# Nanobody changes against a bacterial four helix bundle protein

The target is a bacterial four helix bundle protein: MRDNPLAEKSYEFALKIVSLYKSVVVDKREYVLSRQLLKSGTSIGANISEANDAISKADFSAKISIAYKESLETKYWLSLLPDSEYMPEEKANQLIIKADELSKIMFSILKKQELENNNFSLIIAN

The starting binder is a nanobody of 120 residues: EVQLVESGGGVVQPGGSLRLSCAASGFTDPIIVMYWYRQAAGIERELIASILDSGSTQYVDSVKGRFTISRDNSENTMYLQMNSLRAEDTGLYYCAALTVSSGGRLYDYWGQGTLVTVSS

Backbone model:
Amino acid sequence: MRDNPLAEKSYEFALKIVSLYKSVVVDKREYVLSRQLLKSGTSIGANISEANDAISKADFSAKISIAYKESLETKYWLSLLPDSEYMPEEKANQLIIKADELSKIMFSILKKQELENNNFSLIIAN
Amino acid sequence: EVQLVESGGGVVQPGGSLRLSCAASGFTDPIIVMYWYRQAAGIERELIASILDSGSTQYVDSVKGRFTISRDNSENTMYLQMNSLRAEDTGLYYCAALTVSSGGRLYDYWGQGTLVTVSS
Repeated sequence: MRDNPLAEKSYEFALKIVSLYKSVVVDKREYVLSRQLLKSGTSIGANISEANDAISKADFSAKISIAYKESLETKYWLSLLPDSEYMPEEKANQLIIKADELSKIMFSILKKQELENNNFSLIIAN
Repeated sequence: EVQLVESGGGVVQPGGSLRLSCAASGFTDPIIVMYWYRQAAGIERELIASILDSGSTQYVDSVKGRFTISRDNSENTMYLQMNSLRAEDTGLYYCAALTVSSGGRLYDYWGQGTLVTVSS
């Protein structure tokens, strides 16, 4: 799982998300929004790991697409929770930067896969 | 046959500069992102900088403002310009790359490393 830079980065990110989740639960007794953050933030690495074991090119692209979507959702929660005073803004911003890096790597992968498939170039305009 | 080869390491005084190169050869799959890692004696290897095929860069705080990563896709070479070097920058510097195959597989590749020594 952690034998390449993408797998390593996404696992390290997941550990930070777990740590942040624990602090929100313990310190603020917030369980609903923080669980959403936990789910989306740890799913990034889980789907990247599954992509390496994909049974087809289509399955690979689907798993990376899910991981990408989860990274965008994670950035949303990392904005919402500090705006709702459930966590420090500085800590959330540090994780937003890391999630954005993962998003950009996954976007680049999807773009390369799209070009080889000769399929829709409308997955991501960016 | 796929290779990443670092060069440009050496001995330099504090405050000095070095430019590392990482030449990629034999790659048939697109290189999505390239990285520089460093490893000081007795310490775990750390990622210090990355550059995507788009040119987007990221740095760890300890090198931000002093190191600049760049990439020449036409020559398939990545560079690390290291300025204002400090004794704590001493270590073995590794190049790494992430690729995606046409069959939808992610692969990582590593260079052998180039030694940078910062001493007075």

The site is mostly helical. It includes the target's Asp3 to Leu6 near the N terminus, a patch around Phe60, and a helix face from Glu101 to Glu116, where Ile105 and Ile109 lie among polar residues. Numbering is sequential along each chain and follows no antibody scheme.

All structures and binding outcomes here are computed, and none has been checked by measurement. Each candidate is made from the template, the best design so far, and compared with it.

## L98Q and S102R

Would dropping L98Q with S102R from the panel mean missing a better binder?

Result: No, predicted binding declines sharply. In the binder's CDR3, Leu98 rests against target Asn4 and Leu6, while Ser102 only grazes the target. The candidate cannot be placed reliably. Polar glutamine may suit Leu6 poorly, but that change is not tested alone.

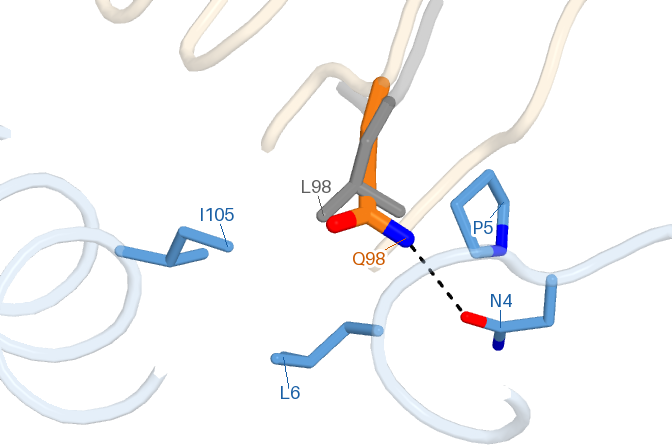
L98Q beside target Asn4, Pro5, Leu6 and Ile105, with the old side chain gray, the new one orange and target residues blue. These views use one predicted model apiece and draw its polar contacts as dashes; the text counts only contacts that most of the models share.

## L98F

Which direction does binding move with L98F?

Result: Downward, by prediction. Phenylalanine keeps the binder's side chain nonpolar, but its rigid ring may fit poorly where leucine meets target Asn4 and Leu6. No dependable pose is available to confirm this.

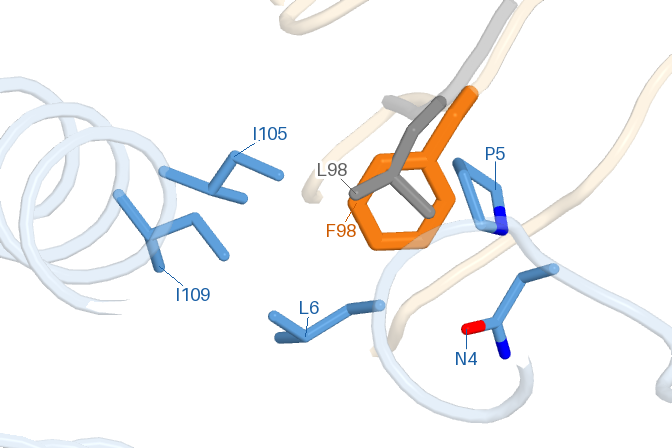
L98F beside target Asn4, Pro5, Leu6, Ile105 and Ile109.

## G104Y and L106H

Does the candidate with G104Y and L106H bind more tightly than the template?

Result: No, it is predicted to bind far less tightly. In CDR3, Gly104 brushes target Ala51, Phe60 and Gln113, and Leu106 lies against Phe60 and Ile109. The new contacts are uncertain. Histidine may spoil a hydrophobic contact, or tyrosine may crowd the loop.

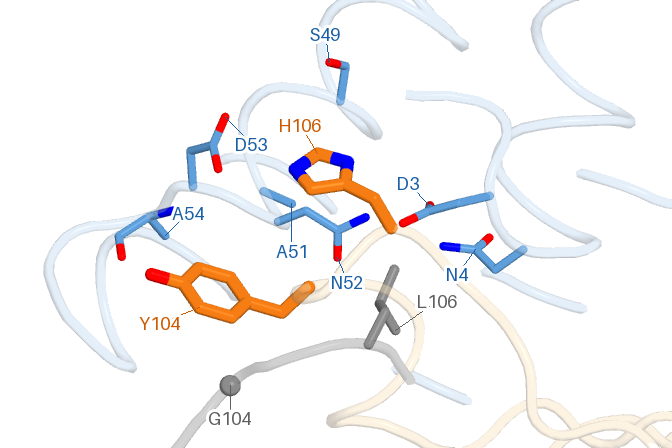
G104Y and L106H laid onto the template's pose, near target Asn4, Ala51, Asn52 and Ala54.

## S56D and V100Y

Do S56D and V100Y weaken or strengthen the binder's grip?

Result: They greatly weaken the predicted grip. Ser56 in CDR2 scarcely reaches target Lys104, while Val100 in CDR3 sits against target Phe60. No reliable pose emerges. Tyrosine may be too large for valine's place, though the aspartate could also contribute.

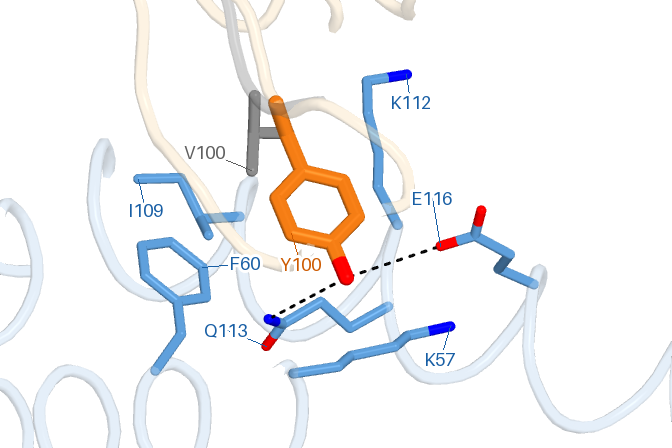
V100Y beside target Lys57, Phe60, Ile109 and Gln113.

## D53S and G104I

After D53S and G104I, how well does this nanobody bind?

Result: Much less well than before, by prediction. Asp53 in CDR2 hydrogen bonds to target Ser108 and forms a salt bridge with target Lys112. The candidate's placement is unresolved, but serine cannot supply that charge, and isoleucine adds bulk where CDR3 has a flexible glycine.

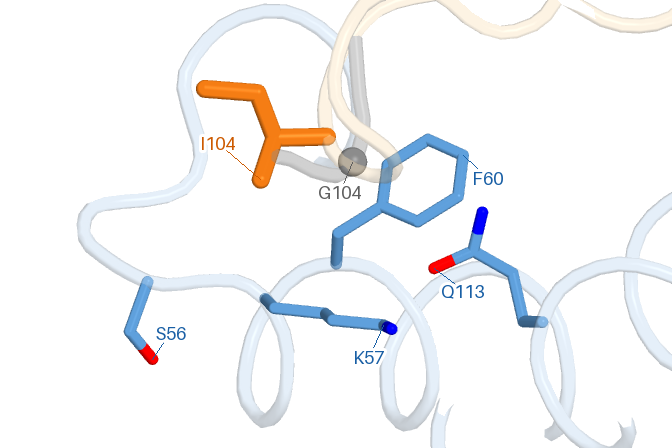
G104I laid onto the template's pose, near target Ser56, Lys57, Phe60 and Gln113.

## D53W

Would D53W be a gain or a loss for binding?

Result: A large predicted loss. A bulky, neutral ring replaces the binder's carboxylate, which pairs with target Ser108 and Lys112. With no trustworthy pose, lost charge and crowding both remain plausible causes.

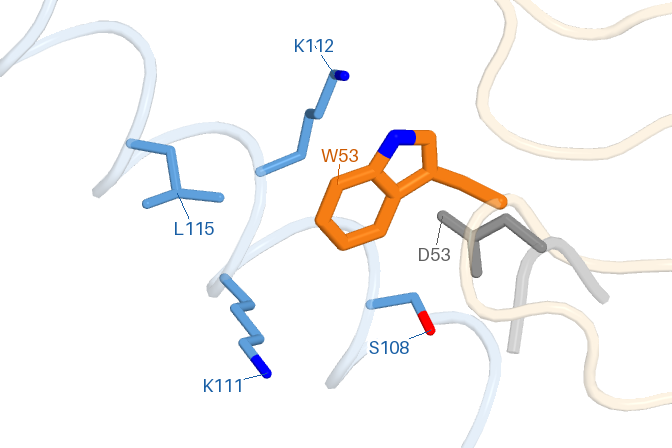
D53W beside target Ser108, Lys111, Lys112 and Leu115.

## V100Y and R105G

Would leaving out V100Y with R105G mean overlooking a better binder?

Result: No, predicted binding falls steeply. In CDR3, Val100 meets target Phe60, and Arg105 hydrogen bonds to the backbone of target Asn52 and Ala54. The new contacts are unknown, but glycine has no side chain to offer. Both candidates containing V100Y fare badly, which casts suspicion on tyrosine without isolating it.

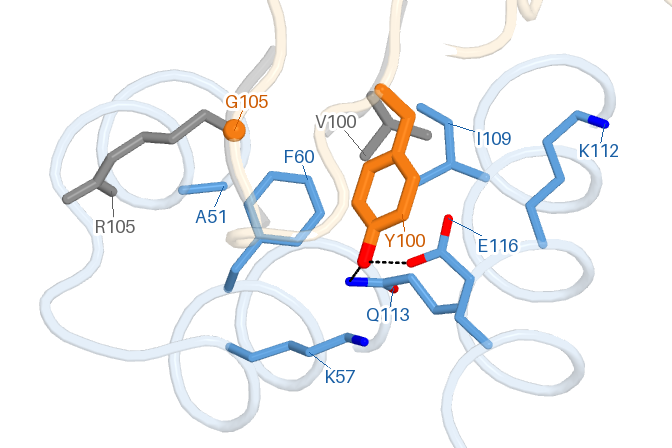
V100Y and R105G beside target Ala51, Lys57, Phe60 and Ile109.

## R105F and L106K

Which way does binding move with R105F and L106K?

Result: Far downward, as computed. The candidate has no settled pose. Phenylalanine lacks the donors that binder Arg105 can offer the target backbone, and lysine puts a charge where Leu106 meets target Phe60 and Ile109. Either could be costly.

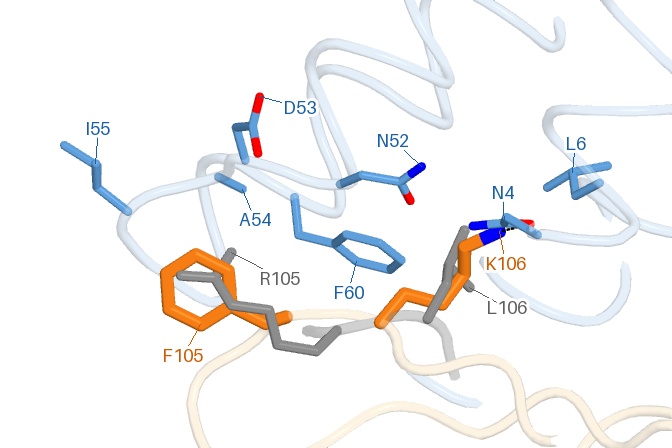
R105F and L106K beside target Leu6, Asn52, Ala54 and Phe60.

## L106T and D108N

Do L106T and D108N make a tighter binder than the template?

Result: No, a looser one is predicted. Binder Asp108, in CDR3, touches target Asn4 and Pro5 and sits near the like charge of Asp3. Asparagine should ease that repulsion, but threonine may cover target Phe60 and Ile109 less well than leucine. The pose is too uncertain to check either idea.

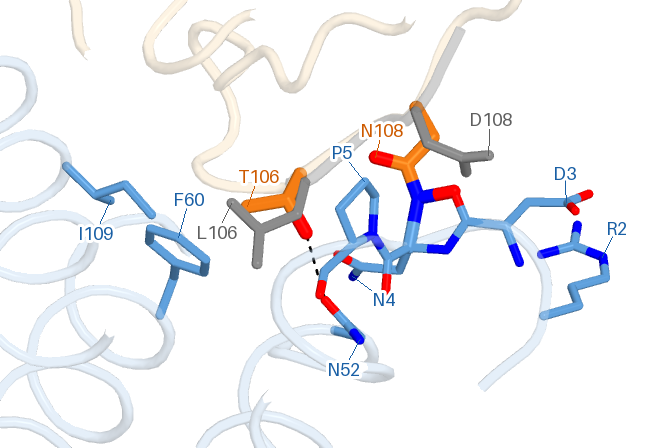
L106T and D108N beside target Asp3, Asn4, Pro5, Phe60 and Ile109.

## D53Q

Does D53Q loosen or tighten the binder's hold?

Result: It greatly loosens the predicted hold. Glutamine can hydrogen bond, but it is longer than aspartate and cannot form the salt bridge to target Lys112. Its contacts are unresolved. Since serine, tryptophan and glutamine all remove the charge at binder position 53, that loss is a likely common cause.

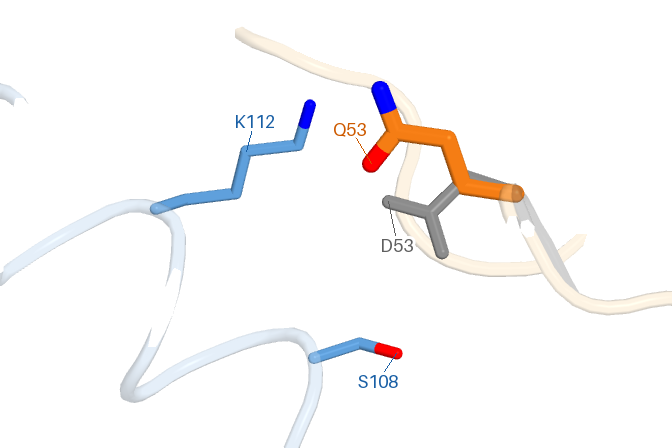
D53Q laid onto the template's pose, near target Ser108 and Lys112.

## L98M and R105F

After L98M and R105F, how well does the candidate bind?

Result: It is expected to bind far less well. No credible pose is found. Methionine alters the shape presented to target Asn4 and Leu6, and phenylalanine presumably forfeits arginine's bonds to the target backbone. Their effects cannot be separated.

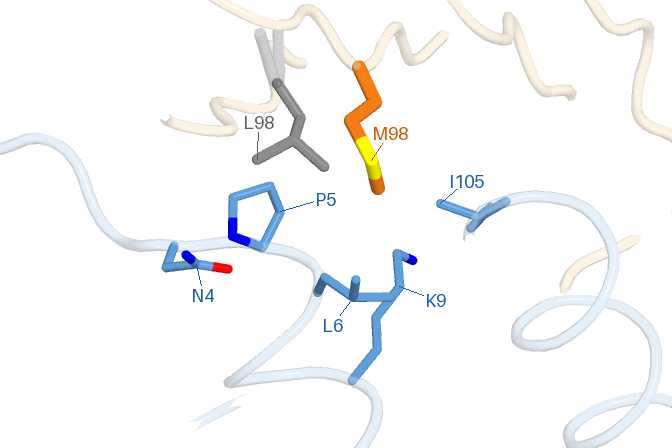
L98M beside target Asn4, Pro5, Leu6, Lys9 and Ile105.

## P30S

Would P30S be a gain or a loss for binding?

Result: A predicted gain, and this candidate becomes the template. Pro30 in CDR1 leans on target Lys112, and serine does the same, so the contacts do not explain the improvement. Removing proline's backbone constraint may let the loop settle more comfortably.

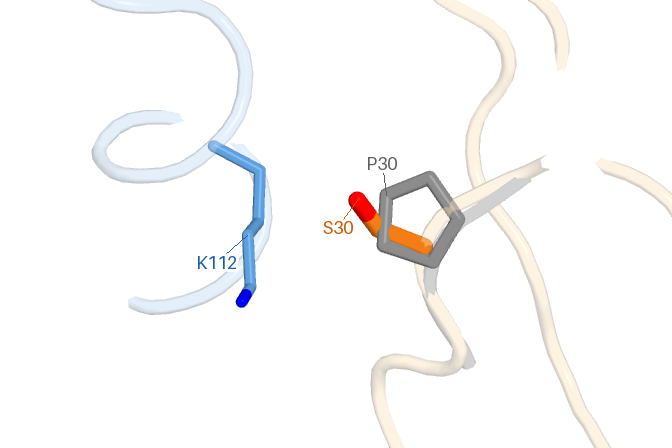
P30S beside target Lys112.

## S101L and D108Y

Would dropping S101L with D108Y mean missing a better binder?

Result: No, predicted binding declines. Ser101 in CDR3 makes a backbone hydrogen bond to target Gln113, whereas leucine finds no lasting contact. Binder Asp108 touches only Asn4 in this template; tyrosine spreads across target Asp3, Asn4 and Pro5 and hydrogen bonds to Asn4. Binder Val100 also gains contact with target Ile109. The lost bond to Gln113 may outweigh these additions, though neither change is isolated.

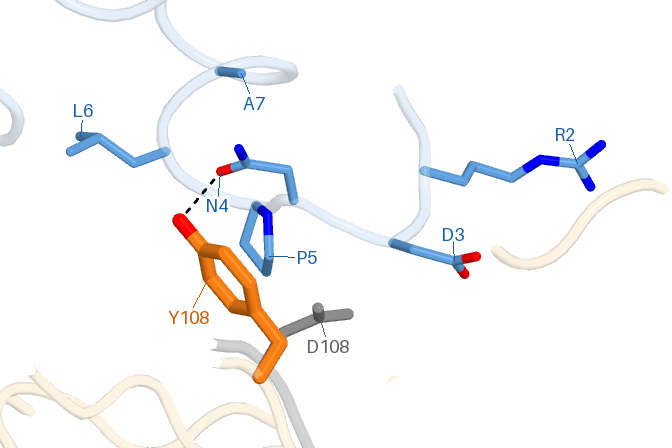
D108Y beside target Asp3, Asn4, Pro5 and Leu6.

## S102R and D108S

Which direction does binding move with S102R and D108S?

Result: Upward, by prediction, and both changes enter the template. Binder Ser102 skims target Lys57 and Gln113, and arginine extends that faint contact to Glu116. At binder position 108, serine keeps the contact with target Asn4 and adds a hydrogen bond to the backbone of Asp3. Binder Leu98 also regains contact with target Leu6. Both changes make CDR3 more positive near acidic target residues, so either may help.

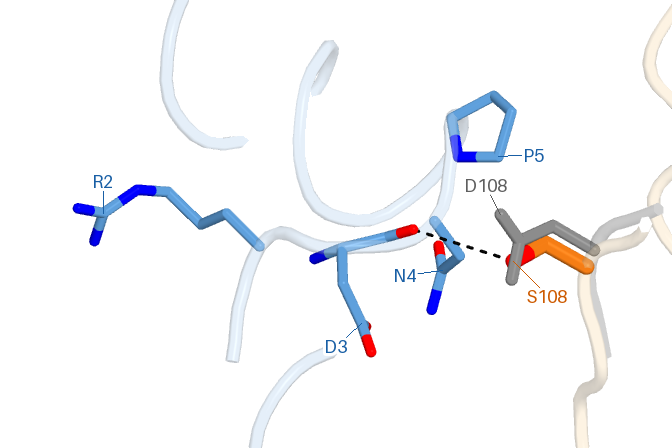
D108S beside target Arg2, Asp3, Asn4 and Pro5.

## S108N

Does the S108N candidate bind more tightly than the template?

Result: No, less tightly, as modelled. The binder's asparagine touches target Asn4 and Pro5 but lacks serine's hydrogen bond to the Asp3 backbone, and its added packing may be too little to compensate. The decline comes despite a new salt bridge between binder Arg102 and target Glu116.

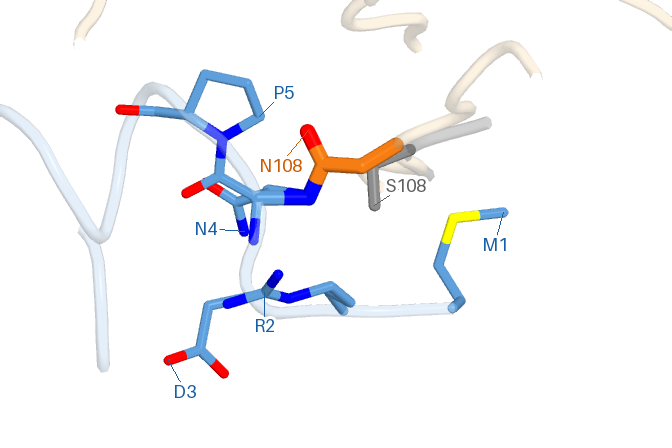
S108N beside target Arg2, Asp3, Asn4 and Pro5.

## I32D and R102Y

Do I32D and R102Y weaken or strengthen the grip on the target?

Result: They severely weaken the predicted grip. Ile32 in CDR1 nestles against target Ser108, Ile109 and Lys112, while binder Arg102 makes only glancing contacts. The candidate cannot be positioned with confidence. Burying a charge against Ile109 seems the likelier problem, although tyrosine may share the blame.

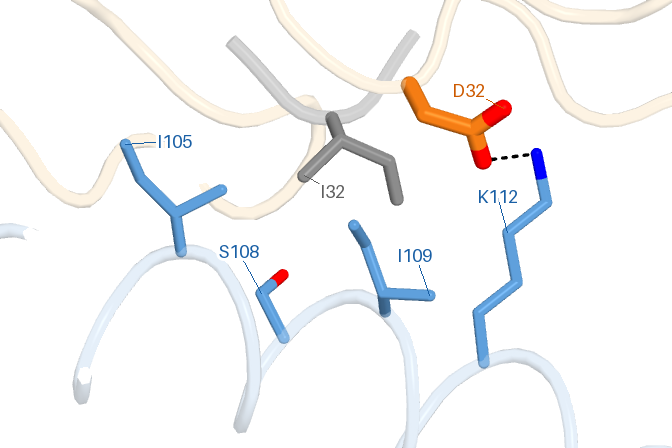
I32D beside target Ile105, Ser108, Ile109 and Lys112.

## Q58I and S108F

After Q58I and S108F, how well does this nanobody bind?

Result: Better than before, by prediction, and both changes are kept. In CDR2, Ile58 rests on target Glu101 just as glutamine does. Binder Phe108 gives up serine's hydrogen bond to target Asp3 and lies against Asn4 and Pro5. Elsewhere, binder Leu47 and Leu98 lose contact with target Lys9 and Leu6, respectively. An aromatic ring may cover proline better than asparagine does, but the gain could also come from Ile58.

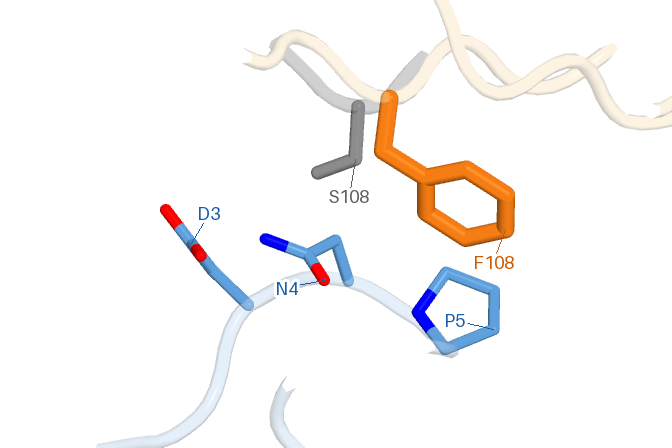
S108F beside target Asp3, Asn4 and Pro5.

## P30S, Q58I, S102R and D108F together

The best design carries these four changes from the start and is predicted to bind far better than the starting nanobody.

Its sequence is: EVQLVESGGGVVQPGGSLRLSCAASGFTDSIIVMYWYRQAAGIERELIASILDSGSTIYVDSVKGRFTISRDNSENTMYLQMNSLRAEDTGLYYCAALTVSRGGRLYFYWGQGTLVTVSS

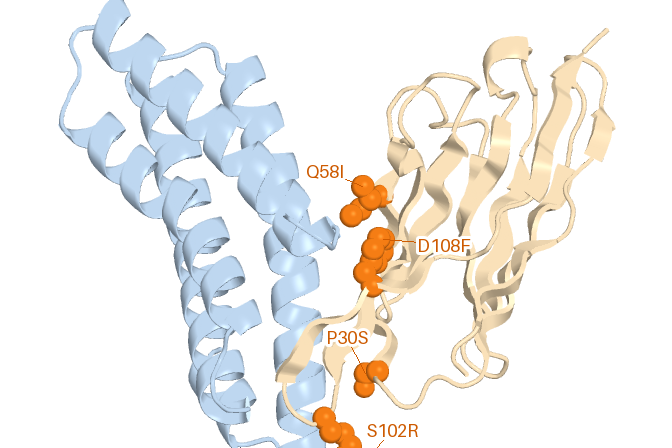
The whole final complex, with the target pale blue, the binder pale orange and side chains that differ from the start as orange spheres.

## What this target wants from a binder

Along the target's helix face, the predictions favor aspartate at binder position 53, paired with target Ser108 and Lys112. Aliphatic binder residues carry much of the packing: Ile32 on target Ile109, Val33 and Leu52 on Ile105, and Val100 and Leu106 on Phe60. Support for Ile32, Val100 and Leu106 comes from paired changes, and Val33 and Leu52 are untested. Near the target's N terminus, the binder's Leu98 is favored over phenylalanine.

There is more freedom elsewhere on the binder. The predictions favor serine over proline at position 30 and accept isoleucine at 58 and arginine at 102. Position 108, facing target Asp3 to Pro5, takes uncharged serine or phenylalanine in the improved candidates, each alongside another change.

The predictions argue against neutralizing binder Asp53, placing polar or charged groups at positions 32, 98 or 106, and adding bulk at 100 or 104. They also favor keeping Ser101 and Arg105, although Arg105 shows no clear target contact in the final model. Of these cautions, only the one about Asp53 rests on changes tested alone.